How does a small helical protein hold on to a surface where aromatic rings and aliphatic side chains lie among hydroxyls and charges? It has to cover the greasy groups without leaving the polar ones cut off from water and unpaired. That was the problem posed to a 72-residue minibinder by our target, a TIGR03618 family F420-dependent PPOX class oxidoreductase. Every structure and binding effect here was computed, and none was measured.

The target: MSIRLSREEAWEVLAAAHTGILTTLRADGMPIALPVWFVALDERVYVGTPARTKKVARVRRDPRVSFLVESGARWAELVGVHLTGRARVVDEPDLVARVVDALNEKYRAFRTPPEAMPEGTRRYYDVARAVLEIVPDERVLTWDNSRLGIED

The starting binder: SEEEKAVEIFLDMLGKALRYIAGINLDMEELRKLYEKAGGNPSDTYFEAAEKVAEYIAGEYSDEIKDTLLNF

Predicted complex (target, then binder):
Amino acid sequence: MSIRLSREEAWEVLAAAHTGILTTLRADGMPIALPVWFVALDERVYVGTPARTKKVARVRRDPRVSFLVESGARWAELVGVHLTGRARVVDEPDLVARVVDALNEKYRAFRTPPEAMPEGTRRYYDVARAVLEIVPDERVLTWDNSRLGIED
Amino acid sequence: SEEEKAVEIFLDMLGKALRYIAGINLDMEELRKLYEKAGGNPSDTYFEAAEKVAEYIAGEYSDEIKDTLLNF
Repeated sequence: MSIRLSREEAWEVLAAAHTGILTTLRADGMPIALPVWFVALDERVYVGTPARTKKVARVRRDPRVSFLVESGARWAELVGVHLTGRARVVDEPDLVARVVDALNEKYRAFRTPPEAMPEGTRRYYDVARAVLEIVPDERVLTWDNSRLGIED
Repeated sequence: SEEEKAVEIFLDMLGKALRYIAGINLDMEELRKLYEKAGGNPSDTYFEAAEKVAEYIAGEYSDEIKDTLLNF
């Protein structure tokens, strides 16, 4: 398809993006879409998030998820990578450490030392955190509308 | 600068949070105006920006938006 990304291009888009949309399922099947920071490693997506959030509880109950990265203010500029797959909470200490290091590196440009953080923000920083691993299904939906060759 | 980059990354998260959680679609110019009204400074760190906006916003989805901005 002329607007499709290759697999390699899709993972490059994921690696360059800062905000992704993670969709998880409530017990009644209602999808809940939330923006998250993430890192792409080894063709998997990893999300660090407080352990006691509803998204973690939803993943523990039902591992089916989708993950979307999209951008573009105008139709001709739309770029997206949409994957479906299964998520789990990572228990392996070495993998958690790798993911935490990758997240720290990806988002380092705006990190604040804990002692310089606002009191309310520090409270969120001092909670137990979990790492979610998203293993995508084989098929990934992609689009880059700039490939349509929009003329002036 | 590093500070301007932090605010840009914050506004990207804010825009997504408003869109996907609350169904509110703001473009970048509108997001910058909201940030200014919240007391935002171009030299803010991400966490400073998030705290200012979290204190400013109200409404049905405000707690979930605040959690998203502060708990990524």

A script chose the mutations, making each mutant from the baseline, meaning the best design up to that point.

## Mutant 1: positions 19 and 71

We begin with glutamate in place of both Arg19 and Asn71 of the binder. The arginine had formed a salt bridge with target Glu70, while the asparagine lay against target Pro50 and Tyr124. Versus the baseline, this mutant was predicted to be by far the weaker binder. No reliable bound structure emerged. Repulsion from Glu70 is a plausible cause, though either mutation could have contributed.

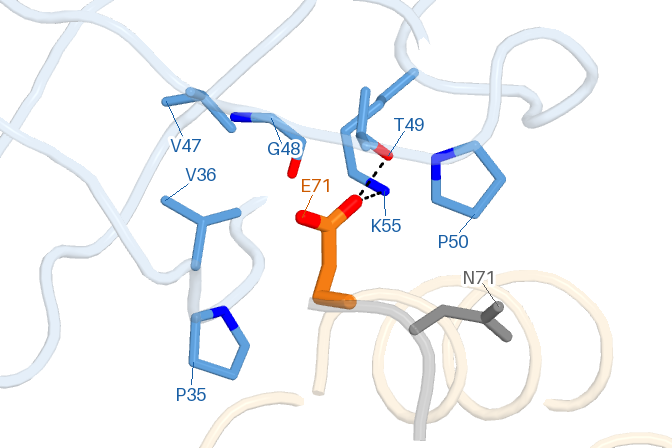
Glutamate in place of Asn71 near target Thr49, Pro50 and Lys55, with the old side chain gray, the new one orange and target residues blue. Throughout, dashed lines are the polar contacts of just the one model drawn; the text goes by what most predictions agree on, which may be fewer bonds.

## Mutant 2: position 51

Next came histidine in place of Glu51, a helix 3 residue hydrogen-bonded to target Thr121. Predicted binding held, and the baseline stayed. Histidine rested against the same threonine, apparently a fair exchange for the hydrogen bond.

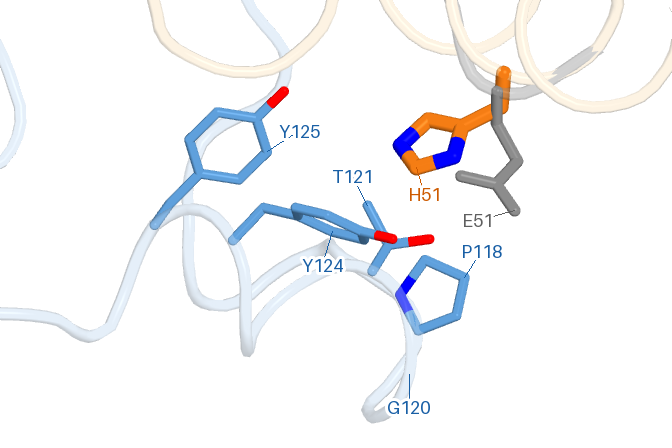
Histidine in place of Glu51, near target Thr121 and Tyr124.

## Mutant 3: positions 5 and 6

Helix 1 received glutamate in place of Lys5, which had no lasting contact, and arginine in place of Ala6, which touched target Phe110. With these made, the binder was expected to grip more tightly, and it became the baseline. Both new residues reached target Ala109, and arginine kept the Phe110 contact. Elsewhere, binder Ile9 gained target Tyr107, while hydrogen bonds to target Thr112 and Thr121 disappeared. Wider coverage of the target loop may explain the gain, but neither mutation can claim it alone.

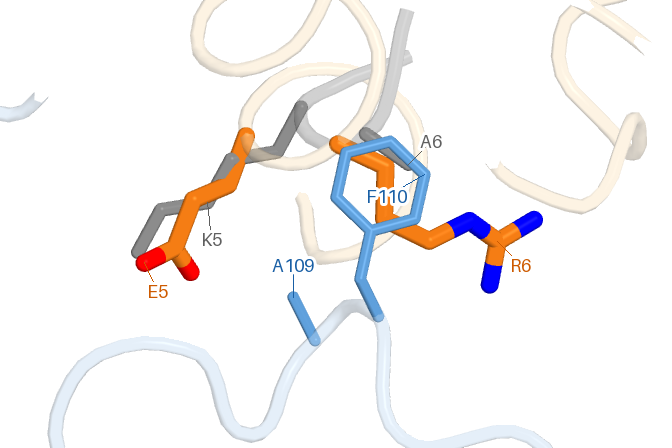
Glutamate in place of Lys5 and arginine in place of Ala6, beside target Ala109 and Phe110.

## Mutant 4: position 19

What about methionine in place of Arg19, the salt-bridge partner of target Glu70? Carrying it, the binder was severely impaired in modelled binding. Methionine found no regular partner, and binder Glu5 and Ile9 lost contacts farther along the helix. Since methionine is long but neutral, the positive charge probably mattered.

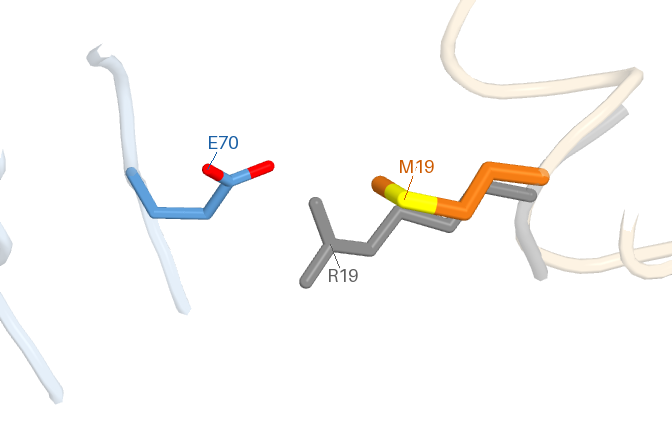
Methionine in place of Arg19, with target Glu70.

## Mutant 5: position 20

Next door came valine in place of Tyr20, which lay on target Ile21 and hydrogen-bonded to target Glu70. Versus the baseline, this was predicted to be about as good a binder, and it was not kept. Valine touched target Ile21 and Ala33, so extra nonpolar contact may have offset the missing hydrogen bond.

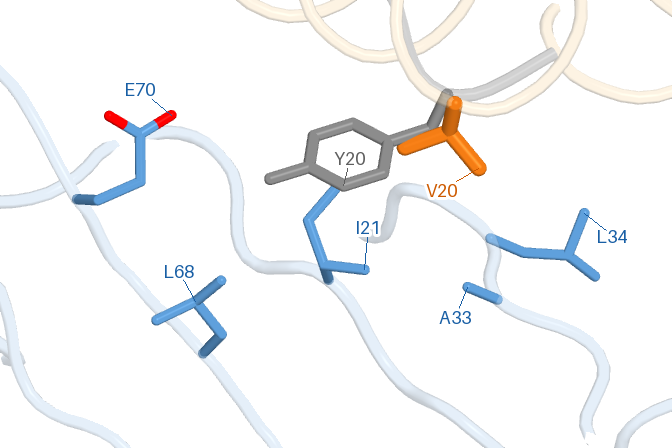
Valine in place of Tyr20, near target Ile21, Ala33 and Glu70.

## Mutant 6: positions 46 and 47

Helix 3 took glutamate in place of Tyr46 and alanine in place of Phe47. The tyrosine had met target Trp37 and Phe110, and the phenylalanine target Thr121 and Tyr125. Computed binding worsened sharply, and the binder could not be placed with confidence. Removing two rings from a largely aromatic surface probably cost too much packing.

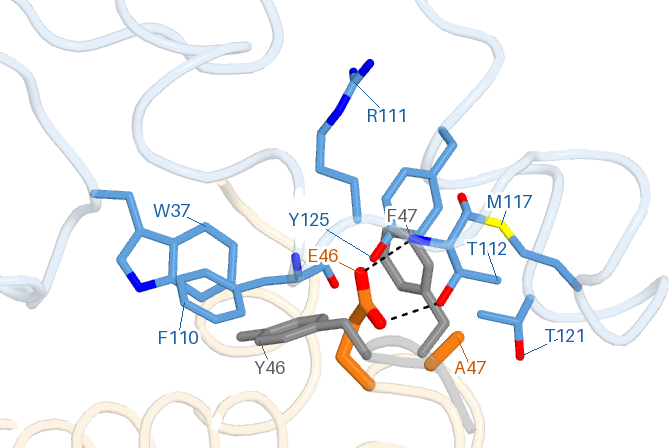
Glutamate in place of Tyr46 and alanine in place of Phe47, near target Trp37, Phe110 and Tyr125.

## Mutant 7: position 68

Helix 4 received alanine in place of Thr68, which sat against target Pro35. With that change, the binder was expected to grip far more tightly, giving us a new baseline. Alanine still touched the proline, while binder Tyr20 gained target Leu68 and binder Ile21 regained target Leu34. The smaller side chain may have let the surfaces settle together, or spared a hydroxyl from burial against a nonpolar ring.

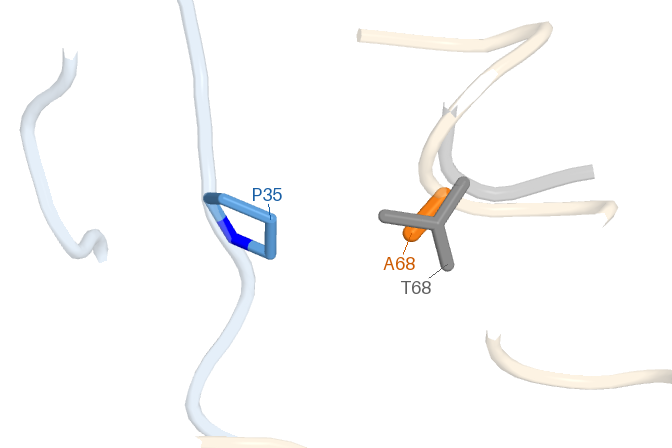
Alanine in place of Thr68, beside target Pro35.

## Mutant 8: positions 20 and 46

This mutant had methionine in place of Tyr20, which contacted target Ile21, Leu68 and Glu70, and tryptophan in place of Tyr46, which contacted target Trp37 and Phe110. Carrying both, the binder was greatly impaired in predicted binding. There was no dependable complex to inspect. Position 20 had earlier tolerated valine, so I suspect the bulkier ring at 46, though methionine may share the blame.

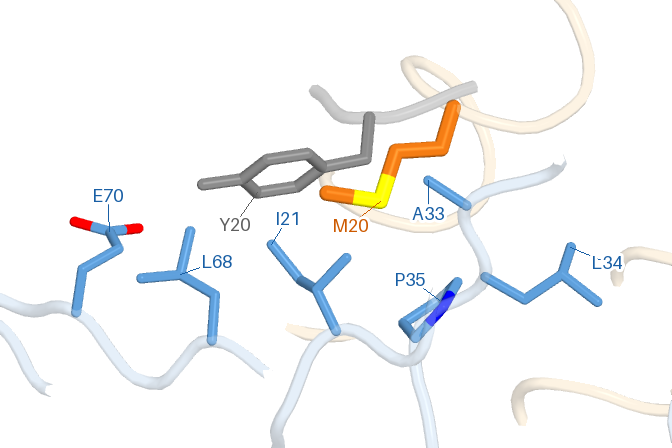
Methionine in place of Tyr20, near target Ile21, Leu68 and Glu70.

## Mutant 9: positions 5 and 72

Then came glutamine in place of Glu5, which touched target Ala109, and isoleucine in place of the terminal Phe72, which touched target Trp37. The mutant was predicted to bind about as well as the baseline, which stayed. Glutamine lost its contact, while isoleucine met target Val36 and Trp37 and made a backbone hydrogen bond to target Arg129. The effects may have been small, or may have cancelled.

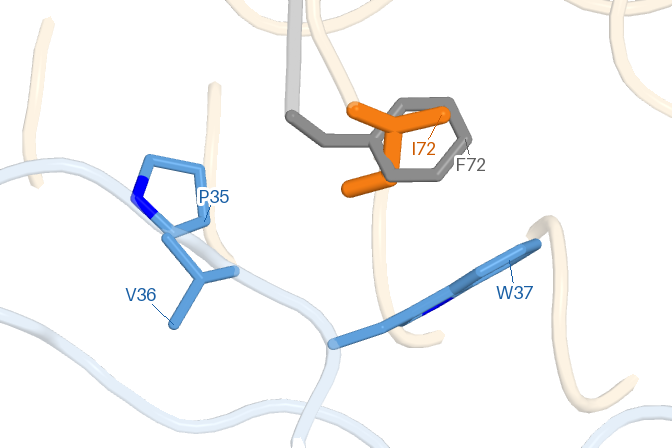
Isoleucine in place of Phe72, near target Val36 and Trp37.

## Mutant 10: positions 2 and 12

Helix 1 took phenylalanine in place of Glu2, which touched target Ala109, and asparagine in place of Asp12, which hydrogen-bonded to the side chain and backbone of target Thr19. Modelled binding worsened. Yet those interactions survived, and asparagine added target His18, so the contacts do not explain the loss.

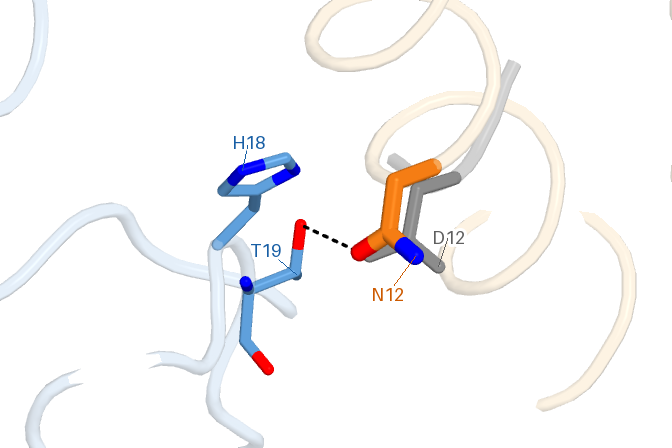
Asparagine in place of Asp12, beside target His18 and Thr19.

## Mutant 11: positions 6 and 46

Here we had asparagine in place of Arg6, which covered target Ala109 and Phe110, and histidine in place of Tyr46, which lay against target Trp37 and Phe110. So altered, the binder was expected to grip far more loosely. Both positions kept their partners, with asparagine hydrogen-bonding to the Ala109 backbone, but binder Phe47 traded target Tyr124 for Met117. The smaller side chains perhaps covered the aromatic patch less well.

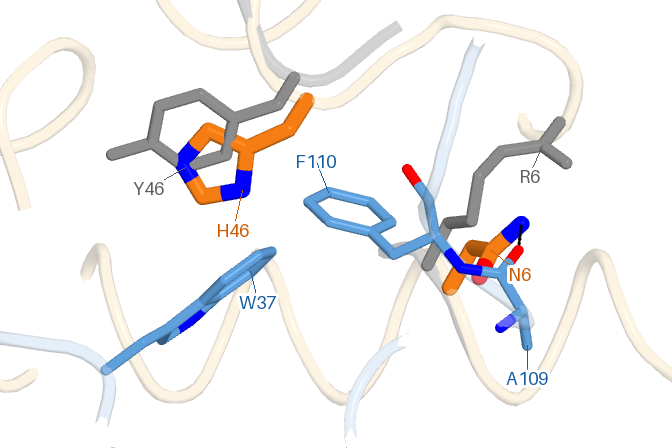
Asparagine in place of Arg6 and histidine in place of Tyr46, near target Trp37, Ala109 and Phe110.

## Mutant 12: positions 13 and 16

The middle of helix 1 received phenylalanine in place of Met13 and aspartate in place of Lys16. Methionine had nestled among target Thr19, Pro35, Val36 and Trp37, while lysine held target Glu70 by a salt bridge and a hydrogen bond to its backbone. Carrying the pair, the binder was badly impaired in computed binding, with no convincing docked arrangement. A rigid ring may have crowded the methionine site, and aspartate may have repelled Glu70.

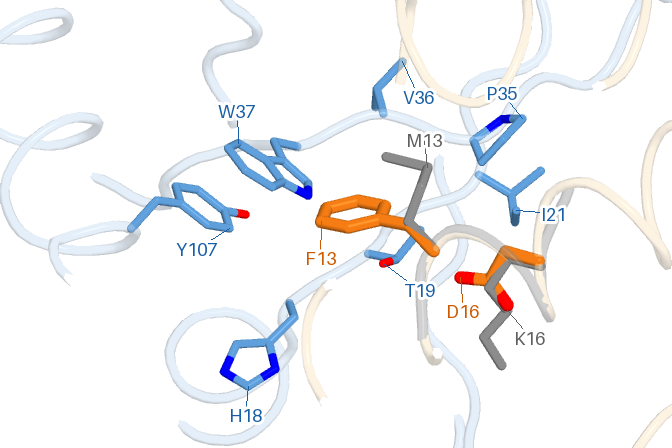
Phenylalanine in place of Met13 and aspartate in place of Lys16, laid onto the earlier pose near target Thr19, Pro35 and Trp37.

## Mutant 13: positions 2 and 68

Next were tyrosine in place of Glu2, beside target Ala109, and isoleucine in place of Ala68, against target Pro35. Versus the baseline, this was predicted to be much the weaker binder. Tyrosine added target Arg108 and isoleucine kept Pro35, but the contacts with target Leu68 and Leu34 that had arrived with alanine vanished. That reversal suggests bulk at 68 propped the surfaces apart, although tyrosine's share is unknown.

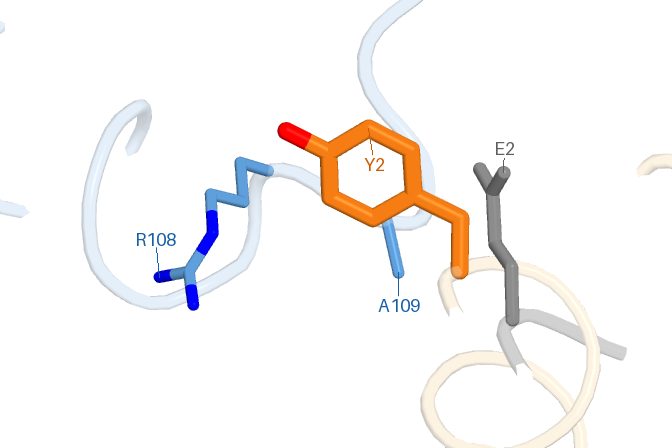
Tyrosine in place of Glu2, beside target Arg108 and Ala109.

## Mutant 14: positions 5 and 17

Glutamine in place of Glu5, the neighbour of target Ala109, returned alongside glutamate in place of Ala17, which only grazed target Pro35. Predicted binding worsened greatly, and the binder's placement was uncertain. Glutamine had been tolerated in mutant 9, so the likelier cause was a carboxylate forced against the proline.

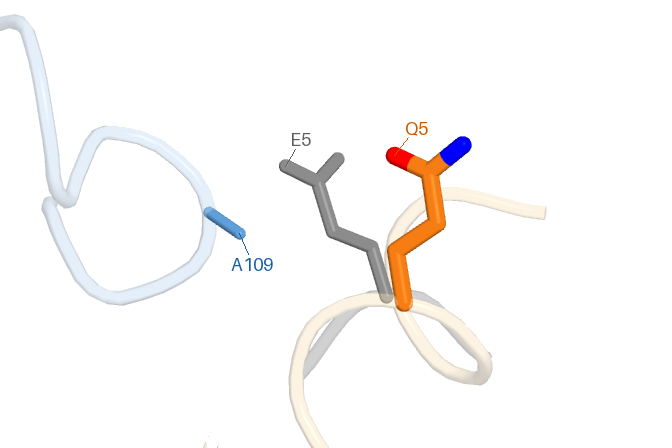
Glutamine in place of Glu5, laid onto the earlier pose beside target Ala109.

## Mutant 15: position 21

Now consider methionine in place of the binder's Ile21, which touched target Leu34 from helix 1. Once it was made, the expected grip was far looser. Methionine touched the same leucine, so the contacts offer no explanation.

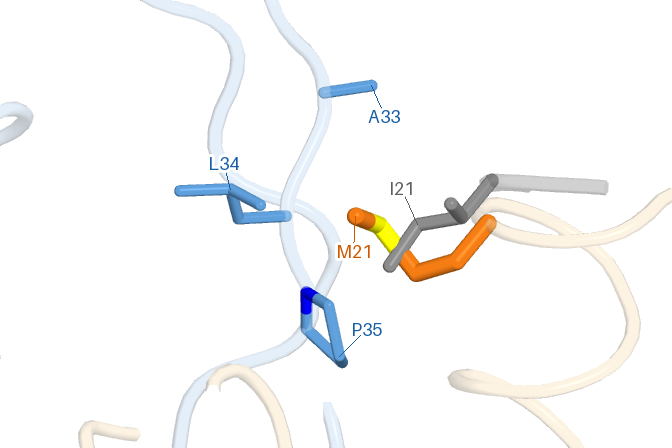
Methionine in place of binder Ile21, near target Ala33, Leu34 and Pro35.

## Mutant 16: positions 44 and 72

This pair was proline in place of Asp44, a loop residue brushing target Phe110, and leucine in place of Phe72, on target Trp37. Carrying them, the binder was heavily impaired in predicted binding. Proline still only brushed Phe110, and leucine made the contacts that isoleucine had made in mutant 9. Proline may therefore have strained the loop, though it was never tested alone.

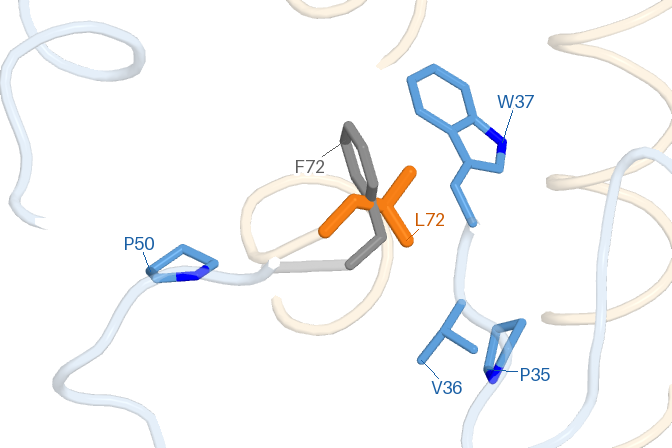
Leucine in place of Phe72, near target Val36, Trp37 and Pro50.

## Mutant 17: position 20

Then came glutamate in place of Tyr20, which rested on target Ile21 and Leu68 and hydrogen-bonded to target Glu70. Versus the baseline, this was computed to be a far weaker binder, and no trustworthy complex resulted. Valine had managed without the ring, so the trouble was probably a negative charge beside nonpolar residues and another carboxylate.

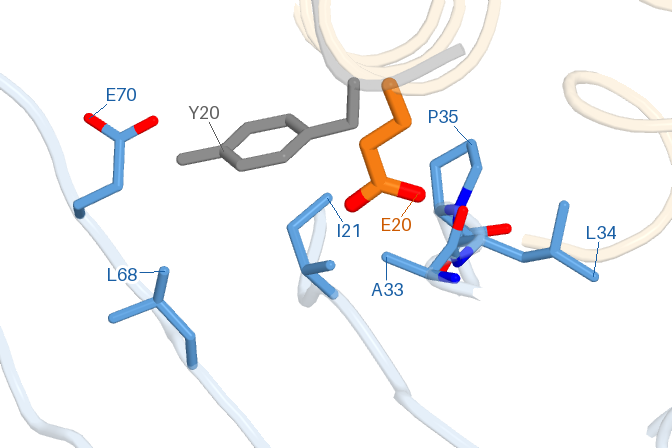
Glutamate in place of Tyr20, laid onto the earlier pose near target Ile21, Leu68 and Glu70.

## Mutant 18: positions 51 and 58

This mutant put leucine in place of Glu51 and valine in place of the loop residue Ala58. Neither old residue had a persistent target contact in the baseline. Predicted binding improved, and both mutations were carried forward. Leucine reached target Tyr124, while valine stayed out of contact. Binder Asp12 also gained target His18, and binder Ile21 lost target Leu34. Nonpolar packing on the tyrosine ring is an attractive explanation, but valine might have helped through the binder's own fold.

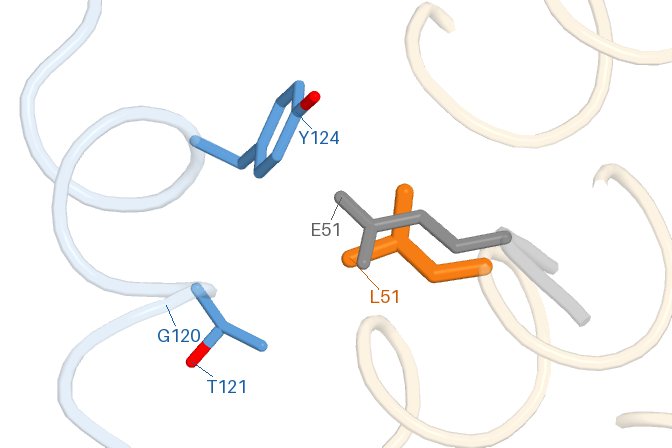
Leucine in place of Glu51, near target Thr121 and Tyr124.

## Mutant 19: positions 5 and 48

Here came tryptophan in place of Glu5, which touched target Ala109, and phenylalanine in place of Glu48, which touched target Pro118. With both made, the binder was expected to grip far more loosely than the baseline. Its position could not be established, so crowding by the two large rings remains a guess.

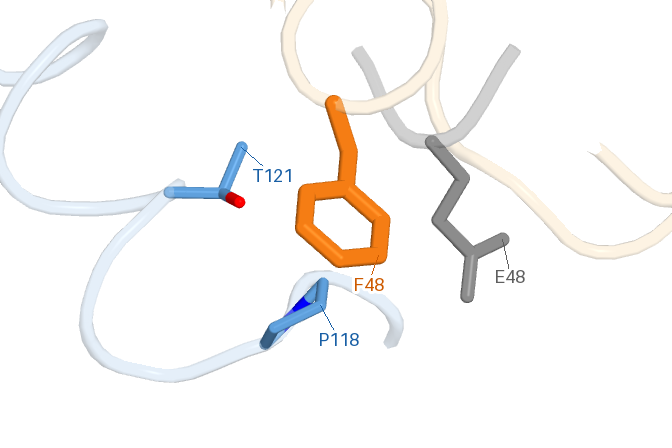
Phenylalanine in place of Glu48, near target Pro118 and Thr121.

## What this target wants

The best design was mutant 18, predicted to bind far better than the start. It had acquired Glu5, Arg6, Leu51, Val58 and Ala68.

Its sequence: SEEEERVEIFLDMLGKALRYIAGINLDMEELRKLYEKAGGNPSDTYFEAALKVAEYIVGEYSDEIKDALLNF

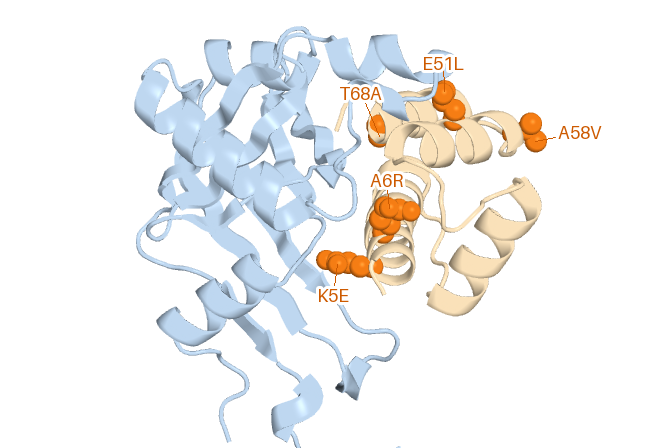
The final complex, with the target pale blue, the binder pale orange and side chains that differ from the start as orange spheres.

The predictions favored positive charge facing target Glu70, supplied by binder Lys16 and Arg19, with the cleanest evidence for the arginine. Nearby, binder position 20 accepted tyrosine or valine, and position 21 preferred isoleucine to methionine. Against target Pro35, they favored a small alanine at binder position 68.

The remaining preferences rest on paired mutations and are less certain. The predictions favored keeping binder Asp12 at target Thr19, flexible Met13 beside target Pro35 and Trp37, and the rings of Tyr46 and Phe47 on the target's aromatic residues. They also favored binder Glu5 with Arg6 at target Ala109 and Phe110, Leu51 at target Tyr124, and phenylalanine or isoleucine at binder position 72.

On this computed evidence, the things to avoid are acidic side chains facing target Glu70, bulk or charge pressed against target Pro35, and replacements for binder Tyr46, since every mutant that altered it fared far worse.